Target, a DUF393 domain-containing protein from unclassified Candidatus Xiphinematobacter: MSTSLTILPYPLLIFDGDCRFCQRQVLRWRRVTGDRVFYIPYQSIIVDREYLGVSRQEFESSIQLLESKRKHRRQGADAVLHALACGDRIWRGFATLYDRCPAFASASELLYRVVARARGVLL

Starting design, an 86-residue minibinder: MEEGKEALKKAVLFFISLGEDFVEEVLEKRGPSPKLERAYRRFRRESRAIRKRLEEGDDPEKALFKFFFALMRFFVEAISLYRERR

Co-folded model of the target and the binder:
């Protein structure tokens, strides 16, 4: 017995594979990041509550970025910016701004939540 | 300042693409109706105008706010139509 997350490459972005809008966004993000970020739908992995502490509902509601096996899980806008930062210096700048400026971080997460909520209602 | 403006312009263009994808998915999911088609055409005109102005050197912060409002208007109109769902 093993967890599938221990054999996957990092950094790893985990998204909702049954969401077509989300799939389109992952395609755009992959053009920015190339092979510097790995992308997997949460439906393709076995998620151990003990190992991740992330519920199925959390995976359904927001994307997750795992920067290493044992460390630093990001979600929402935090995950998006830090994934894009792996591929592009402009996005590294925005990720740094997110880390250093609470107002920018809050605004980014608010925008993410608005889009995520609209997705839940309309899509 | 110029580098920050260029960085913001690229981020705004990225967000515009996200919003356009979202609106297209709404049309595909909900199917055509006269009201939804009108909301879509208004959104598309506004989105095209904002992209054009950005390319012409318009302020990307202003473009971001304009696009955010265009997208929110579409959301509100689409959700209003959605209330008739069985």

The site is mostly helical. One part is hydrophobic, including target Phe21, Trp91, Phe94, Leu111, Val115 and Leu122. Beside it runs a positively charged edge of target Arg20, Arg24 and Arg28. The binder lays its first helix across both, while its third helix meets the target between Leu111 and Leu122. All structures here are models, and the effects on binding are computed estimates that no experiment has tested.

## Round 1

Leu8→Ile/Lys10→His/Phe22→Leu/Glu24→Tyr makes predicted affinity fall sharply. The variant has no reliable placement on the target. In the starting design, binder Phe22 sits among target Phe21, Val115, Ala118, Arg119, Leu122 and Leu123, a space that leucine may underfill. That is only one candidate, since the binder's Lys10, which rests on target Ile90, also changes, as do its peripheral Leu8 and Glu24.

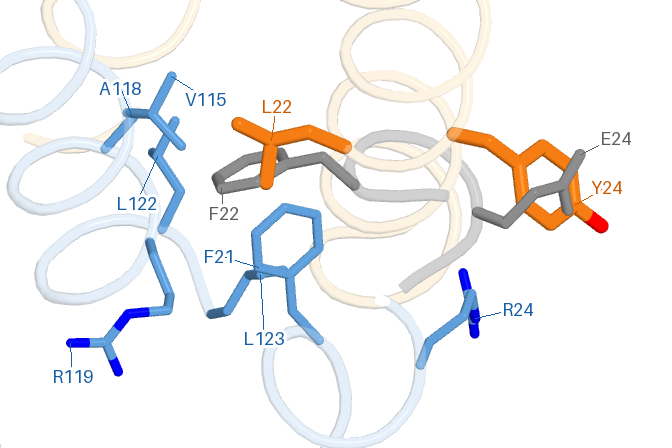
Phe22→Leu/Glu24→Tyr near target Phe21, Arg24 and Leu122, with old side chains gray, new ones orange and target residues blue. The close-ups each come from a single predicted structure, whose polar contacts are dashed; only those that persist from model to model count as bonds in the text.

## Round 2

Phe15→Leu/Ile79→Leu/Tyr82→His is predicted to impair binding. Binder Leu15 only grazes target Leu111, where phenylalanine packs against it. Binder Leu79 keeps target Leu122 but loses Val121, and histidine at 82 drops tyrosine's faint touch on that same valine. Binder Ala11 and Phe14 also lose some packing. A new salt bridge from binder Lys10 to target Asp88 apparently cannot offset the thinner hydrophobic contact.

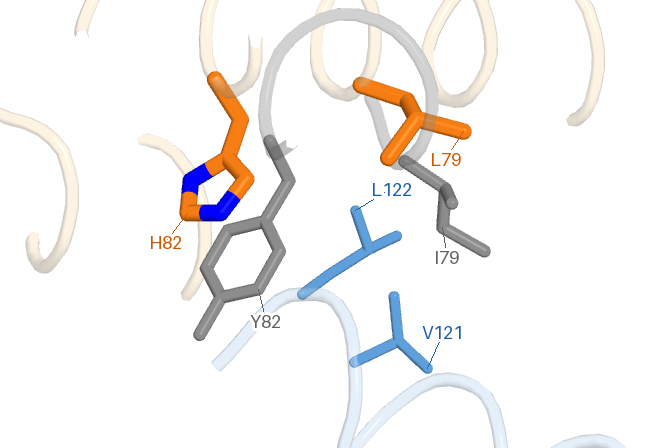
Ile79→Leu/Tyr82→His beside target Val121 and Leu122.

## Round 3

With Leu18→Thr/Glu28→Arg/Arg30→Tyr, predicted affinity rises. Binder Thr18 gives up target Val115 but adds a hydrogen bond to target Gln25. Binder Tyr30 keeps arginine's hydrogen bond to the backbone of target Leu122 and also packs against that residue. Elsewhere, binder Glu24 gains a salt bridge to target Arg24.

The new binder Arg28 rests against target Arg20, replacing a salt bridge with a pairing of like charges. Arginines can stack, but the gain may come despite this mutation. All three carry forward in the best design so far.

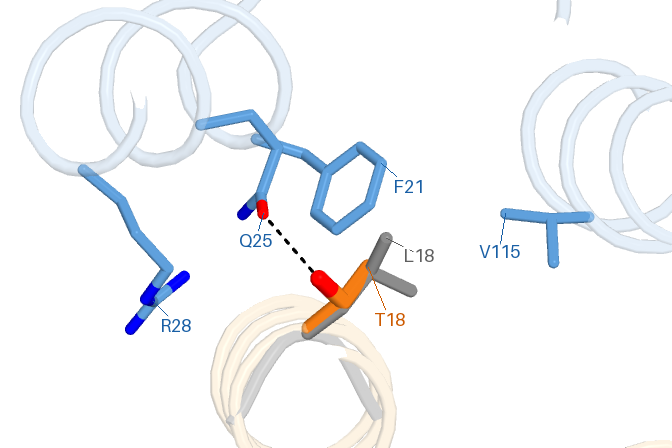
Leu18→Thr among target Phe21, Gln25, Arg28 and Val115.

## Round 4

Ser17→Asp/Glu24→Asp/Ala78→Ser leaves predicted affinity about the same. Binder Asp17 still lies against target Arg28, and binder Ser78 against target Leu122. The shorter Asp24 loses the salt bridge to target Arg24, which suggests that this bridge is dispensable. The round 3 design stays.

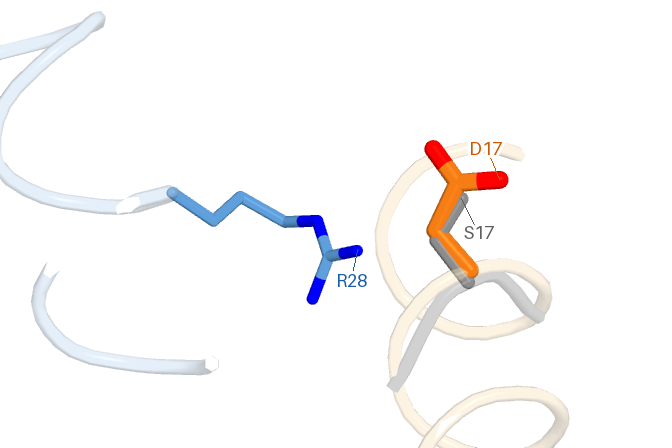
Ser17→Asp next to target Arg28.

## Round 5

Leu8→Ile/Phe22→Tyr/Val26→Ile/Arg28→Lys is predicted to impair binding severely. Modeling finds no convincing complex, although each substitution looks conservative. Tyrosine would bring a hydroxyl into the largely nonpolar surroundings of binder Phe22, and isoleucine adds bulk where binder Val26 meets target Leu122. Leu8→Ile, shared with round 1, could also matter, since branching near the backbone suits helices less well.

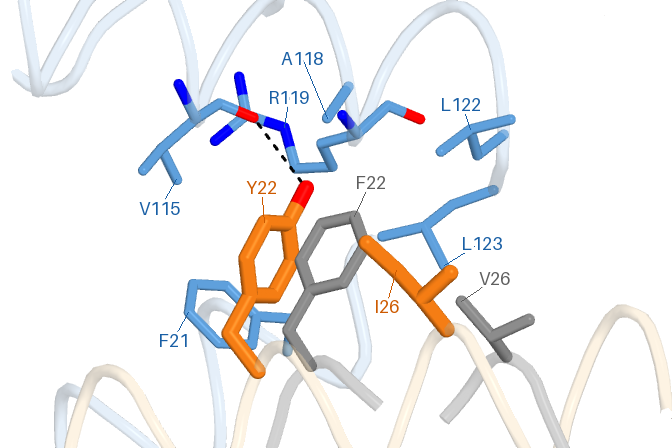
Phe22→Tyr/Val26→Ile near target Phe21, Leu122 and Leu123.

## Round 6

Predicted affinity falls steeply with Asp21→Glu/Glu25→Met/Phe68→Trp. Binder Met25 still packs along target Phe21, Arg24 and Leu123, but cannot form glutamate's salt bridges to target Arg20 and Arg24. Binder Glu21 retains aspartate's bridges to target Arg24 and Arg28 and its hydrogen bond to Gln25, yet loses its packing on Phe21 and Arg24.

Binder Trp68 reaches target Val114 as well as Leu111, and other contacts shift along the first helix. Weaker pairing with the arginine edge plausibly outweighs the added hydrophobic contact.

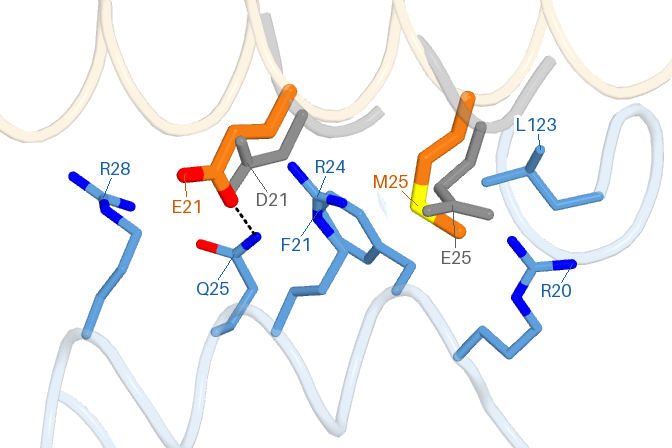
Asp21→Glu/Glu25→Met facing target Arg20, Arg24 and Arg28.

## Round 7

Leu8→Met/Ser17→Glu/Asp21→Trp/Phe22→Met brings a large fall in predicted affinity. No dependable bound arrangement emerges. Tryptophan removes the carboxylate with which binder Asp21 engages target Arg24, Gln25 and Arg28, while methionine replaces the neighboring aromatic ring with a flexible chain. Polar and hydrophobic anchoring may both suffer.

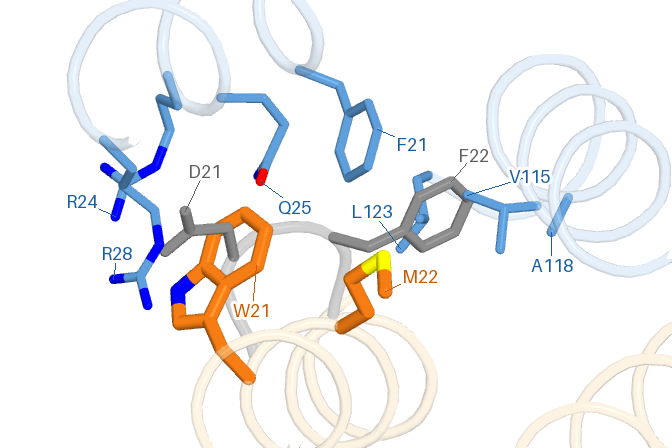
Asp21→Trp/Phe22→Met near target Phe21, Arg24, Arg28 and Ala118.

## Round 8

Lys10→Ile/Ser17→Val/Thr18→Asn/Phe22→Trp is predicted to impair binding greatly. The binder's position becomes uncertain, so its new contacts are unknown. Tryptophan may be too large for the space that binder Phe22 fills. Asparagine, replacing binder Thr18 against target Phe21 and Gln25, offers less nonpolar surface and tends to destabilize helices.

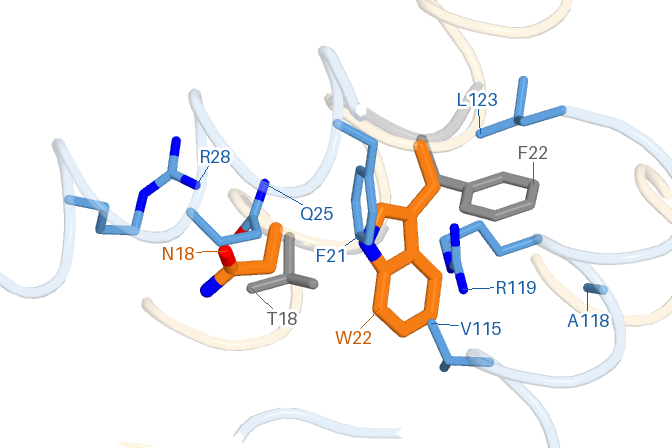
Thr18→Asn/Phe22→Trp overlaid on the earlier design's pose, near target Phe21, Gln25 and Ala118.

## Round 9

For Ala7→Leu/Phe14→Tyr/Glu25→Gln, predicted affinity falls a long way. This variant also lacks a credible docked model. Binder Phe14 nestles among target Arg28, Trp29, Val32, Leu84 and Trp91, where a hydroxyl could be hard to accommodate. Leucine at binder position 7 may crowd target Ile90 and Phe94, and glutamine removes the charge that pairs binder Glu25 with target Arg20 and Arg24.

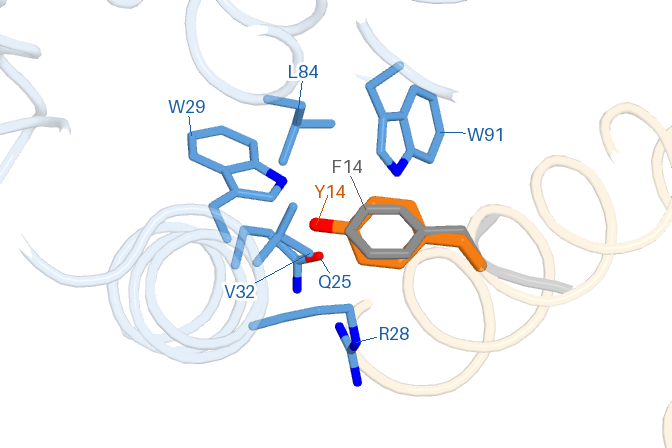
Phe14→Tyr overlaid on the earlier design's pose, among target Trp29, Val32, Leu84 and Trp91.

## Round 10

Phe15→Trp/Ser17→Glu/Phe22→Gln/Tyr82→Glu is predicted to impair binding substantially. Some local changes look attractive: binder Trp15 reaches beyond target Leu111 to Ala77, Val80, Leu81 and Phe104 and hydrogen-bonds to Ser108, while binder Glu17 forms a salt bridge with target Arg28.

However, binder Gln22 lets go of target Ala118, Arg119, Leu122 and Leu123, touching only Phe21 and Val115, whose backbone it hydrogen-bonds. Binder Glu82 makes no lasting contact. The new interactions seem a poor exchange for the phenylalanine's packing.

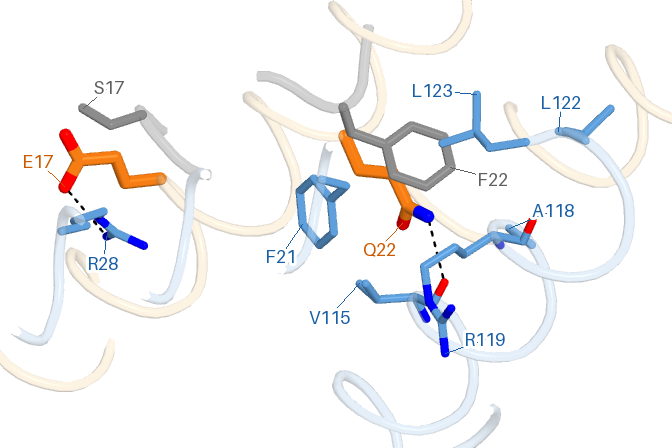
Ser17→Glu/Phe22→Gln near target Phe21, Arg28, Val115 and Leu122.

## Round 11

Predicted affinity holds roughly steady with Ser17→Asp/Glu24→Asp/Phe75→Ile. The two aspartates behave much as in round 4, with binder Asp24 only brushing target Arg24. Binder Ile75 packs against target Ala118 as phenylalanine does, so this contact does not appear to need a ring. The mutations are not kept.

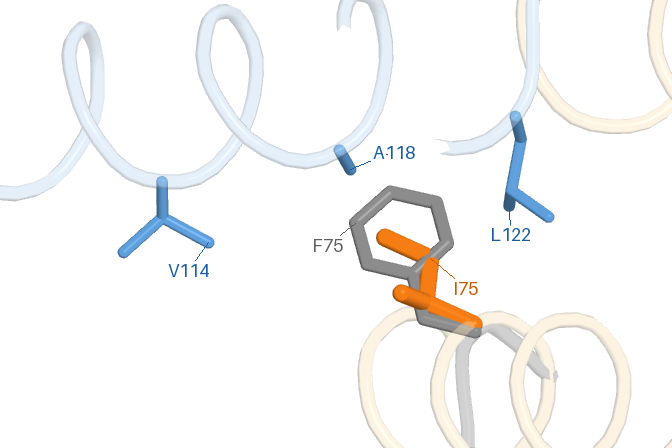
Phe75→Ile beside target Val114, Ala118 and Leu122.

## Round 12

Ala11→Gly/Ser17→Asp/Gly19→Ala/Leu27→Glu makes no clear difference to predicted affinity. Without its methyl group, binder position 11 hardly reaches target Trp91 and Phe94, while binder Asp17 now forms a salt bridge to target Arg28. Binder positions 19 and 27 stay off the interface. Small gains and losses may cancel, and the round 3 design remains the best design so far.

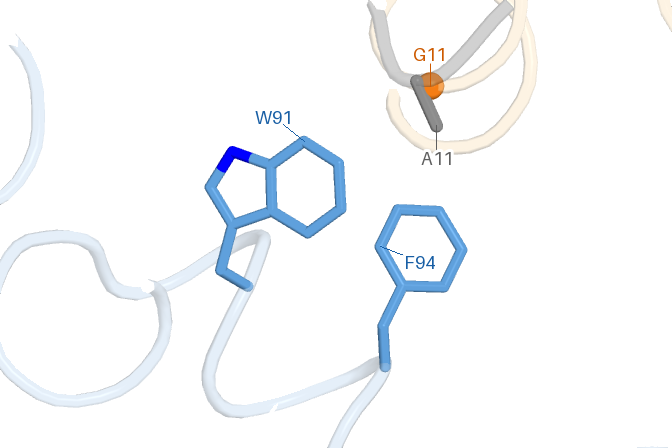
Ala11→Gly opposite target Trp91 and Phe94.

## Round 13

Leu8→Thr/Asp21→Asn/Phe22→Leu/Ile79→Leu sends predicted affinity far down. The model cannot settle on a binding position. Asparagine keeps the size of binder Asp21 but lacks its charge for target Arg24 and Arg28. The leucines at binder positions 22 and 79 repeat substitutions from rounds 1 and 2, and both alter side chains that contact target Leu122.

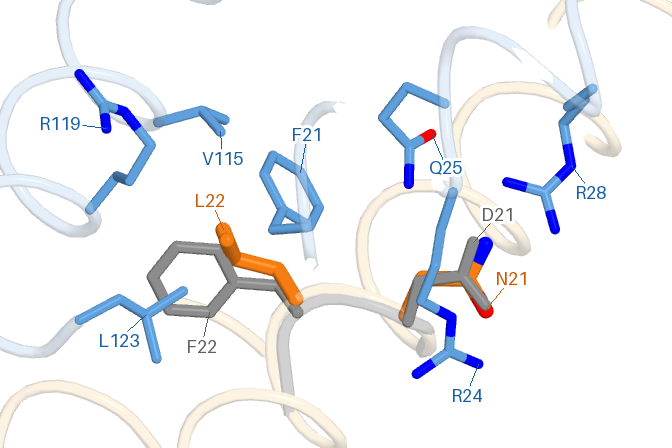
Asp21→Asn/Phe22→Leu overlaid on the earlier design's pose, near target Phe21, Arg24 and Arg28.

## Round 14

Leu8→Glu/Glu24→Gln/Val26→Ala/Ile79→Val is predicted to impair binding heavily. No trustworthy complex results, even with binder Phe22 intact. Shortening binder Val26 and Ile79 could loosen the grip on target Leu122 from both helices. Glutamate at binder position 8 also puts a charge near target Phe94. The salt bridge from binder Glu24 is a less likely cause, given rounds 4 and 11.

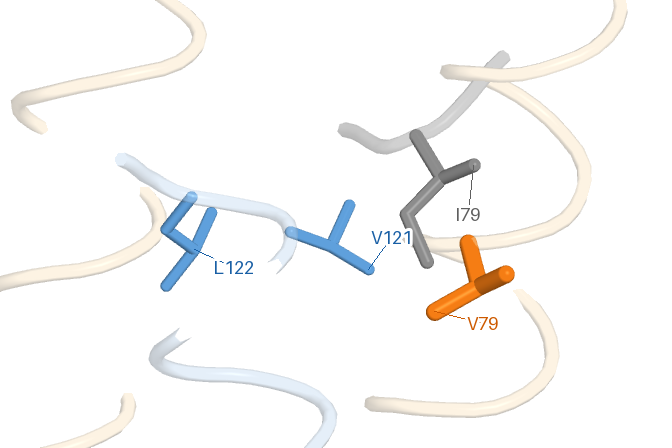
Ile79→Val beside target Val121 and Leu122.

## Round 15

With Phe15→Asn/Glu25→Gln/Ile79→Val, predicted affinity again falls sharply. The binder's placement is unresolved. Asparagine offers a polar group where binder Phe15 covers target Leu111, glutamine neutralizes the partner of target Arg20 and Arg24, and valine has less reach toward target Val121 and Leu122. Any of these could contribute.

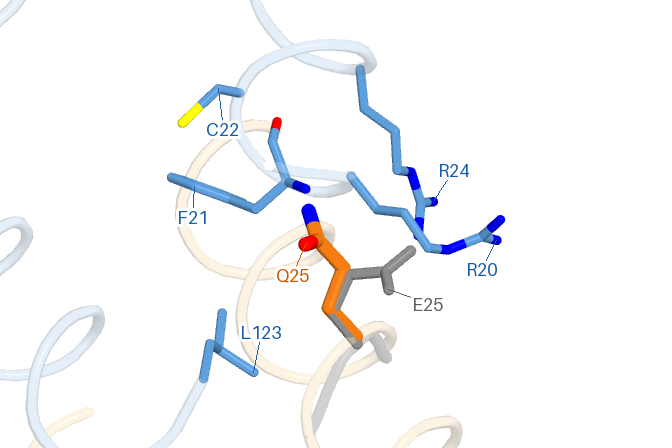
Glu25→Gln overlaid on the earlier design's pose, near target Arg20, Phe21 and Arg24.

## Round 16

Gly4→Ala/Thr18→Leu/Val23→Ala/Tyr82→Lys is predicted to improve binding. Restoring binder Leu18 trades the hydrogen bond to target Gln25 for renewed packing on target Val115. Binder Lys82 hydrogen-bonds to the backbone of target Val121, which tyrosine merely skims, and binder Phe75 gains contact with target Val114. Neither new alanine contacts the target, though both may stabilize the first helix. The individual contributions cannot be separated, and all four mutations are kept.

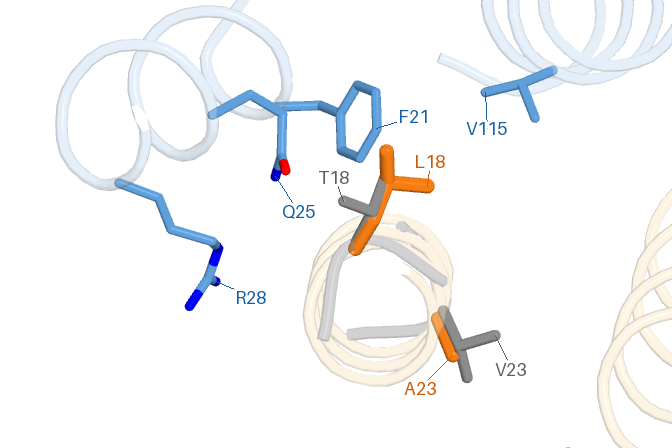
Thr18→Leu/Val23→Ala with target Phe21, Gln25, Arg28 and Val115.

## The final design

The round 16 design is the best overall, with a confidently modeled interface and higher predicted affinity than the start. Its net changes are Gly4→Ala/Val23→Ala/Glu28→Arg/Arg30→Tyr/Tyr82→Lys.

Final sequence: MEEAKEALKKAVLFFISLGEDFAEEVLRKYGPSPKLERAYRRFRRESRAIRKRLEEGDDPEKALFKFFFALMRFFVEAISLKRERR

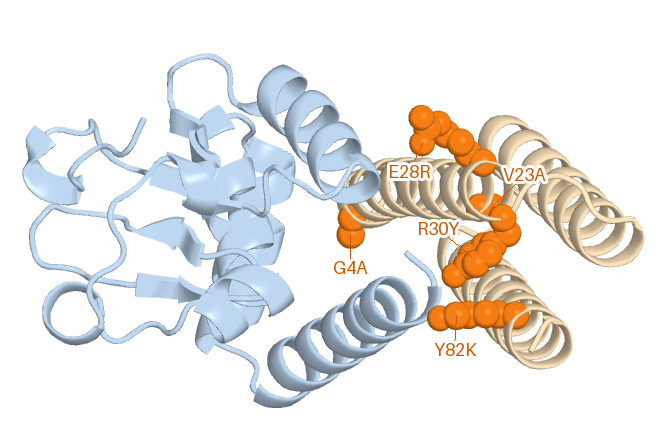
The whole final complex, with the target pale blue, the binder pale orange and side chains that differ from the start as orange spheres.

## What this target wants

The predictions favor a hydrophobic face anchored by binder Phe14 near target Trp29 and Trp91, Phe15 on target Leu111, and Phe22 between target Phe21 and Leu122. Every variant replacing Phe22 is predicted to bind far more weakly, though each carries other mutations. Binder Leu18, Val26 and Ile79 extend this face, with threonine also workable at 18.

Along the target's arginine edge, the models favor the carboxylates of binder Asp21 and Glu25. Near the target's C-terminus, they favor side chains that donate hydrogen bonds to its backbone, as binder Lys29, Tyr30 and Lys82 do. Binder positions 17, 24, 75 and 78 appear to tolerate modest changes.

The predictions argue against resizing the phenylalanine anchors or making them polar, neutralizing the two key acids, or trimming the side chains around target Leu122. Binder Leu8 is also safest left alone: every variant changing it fares much worse, which its faint target contact does not explain and the accompanying mutations might.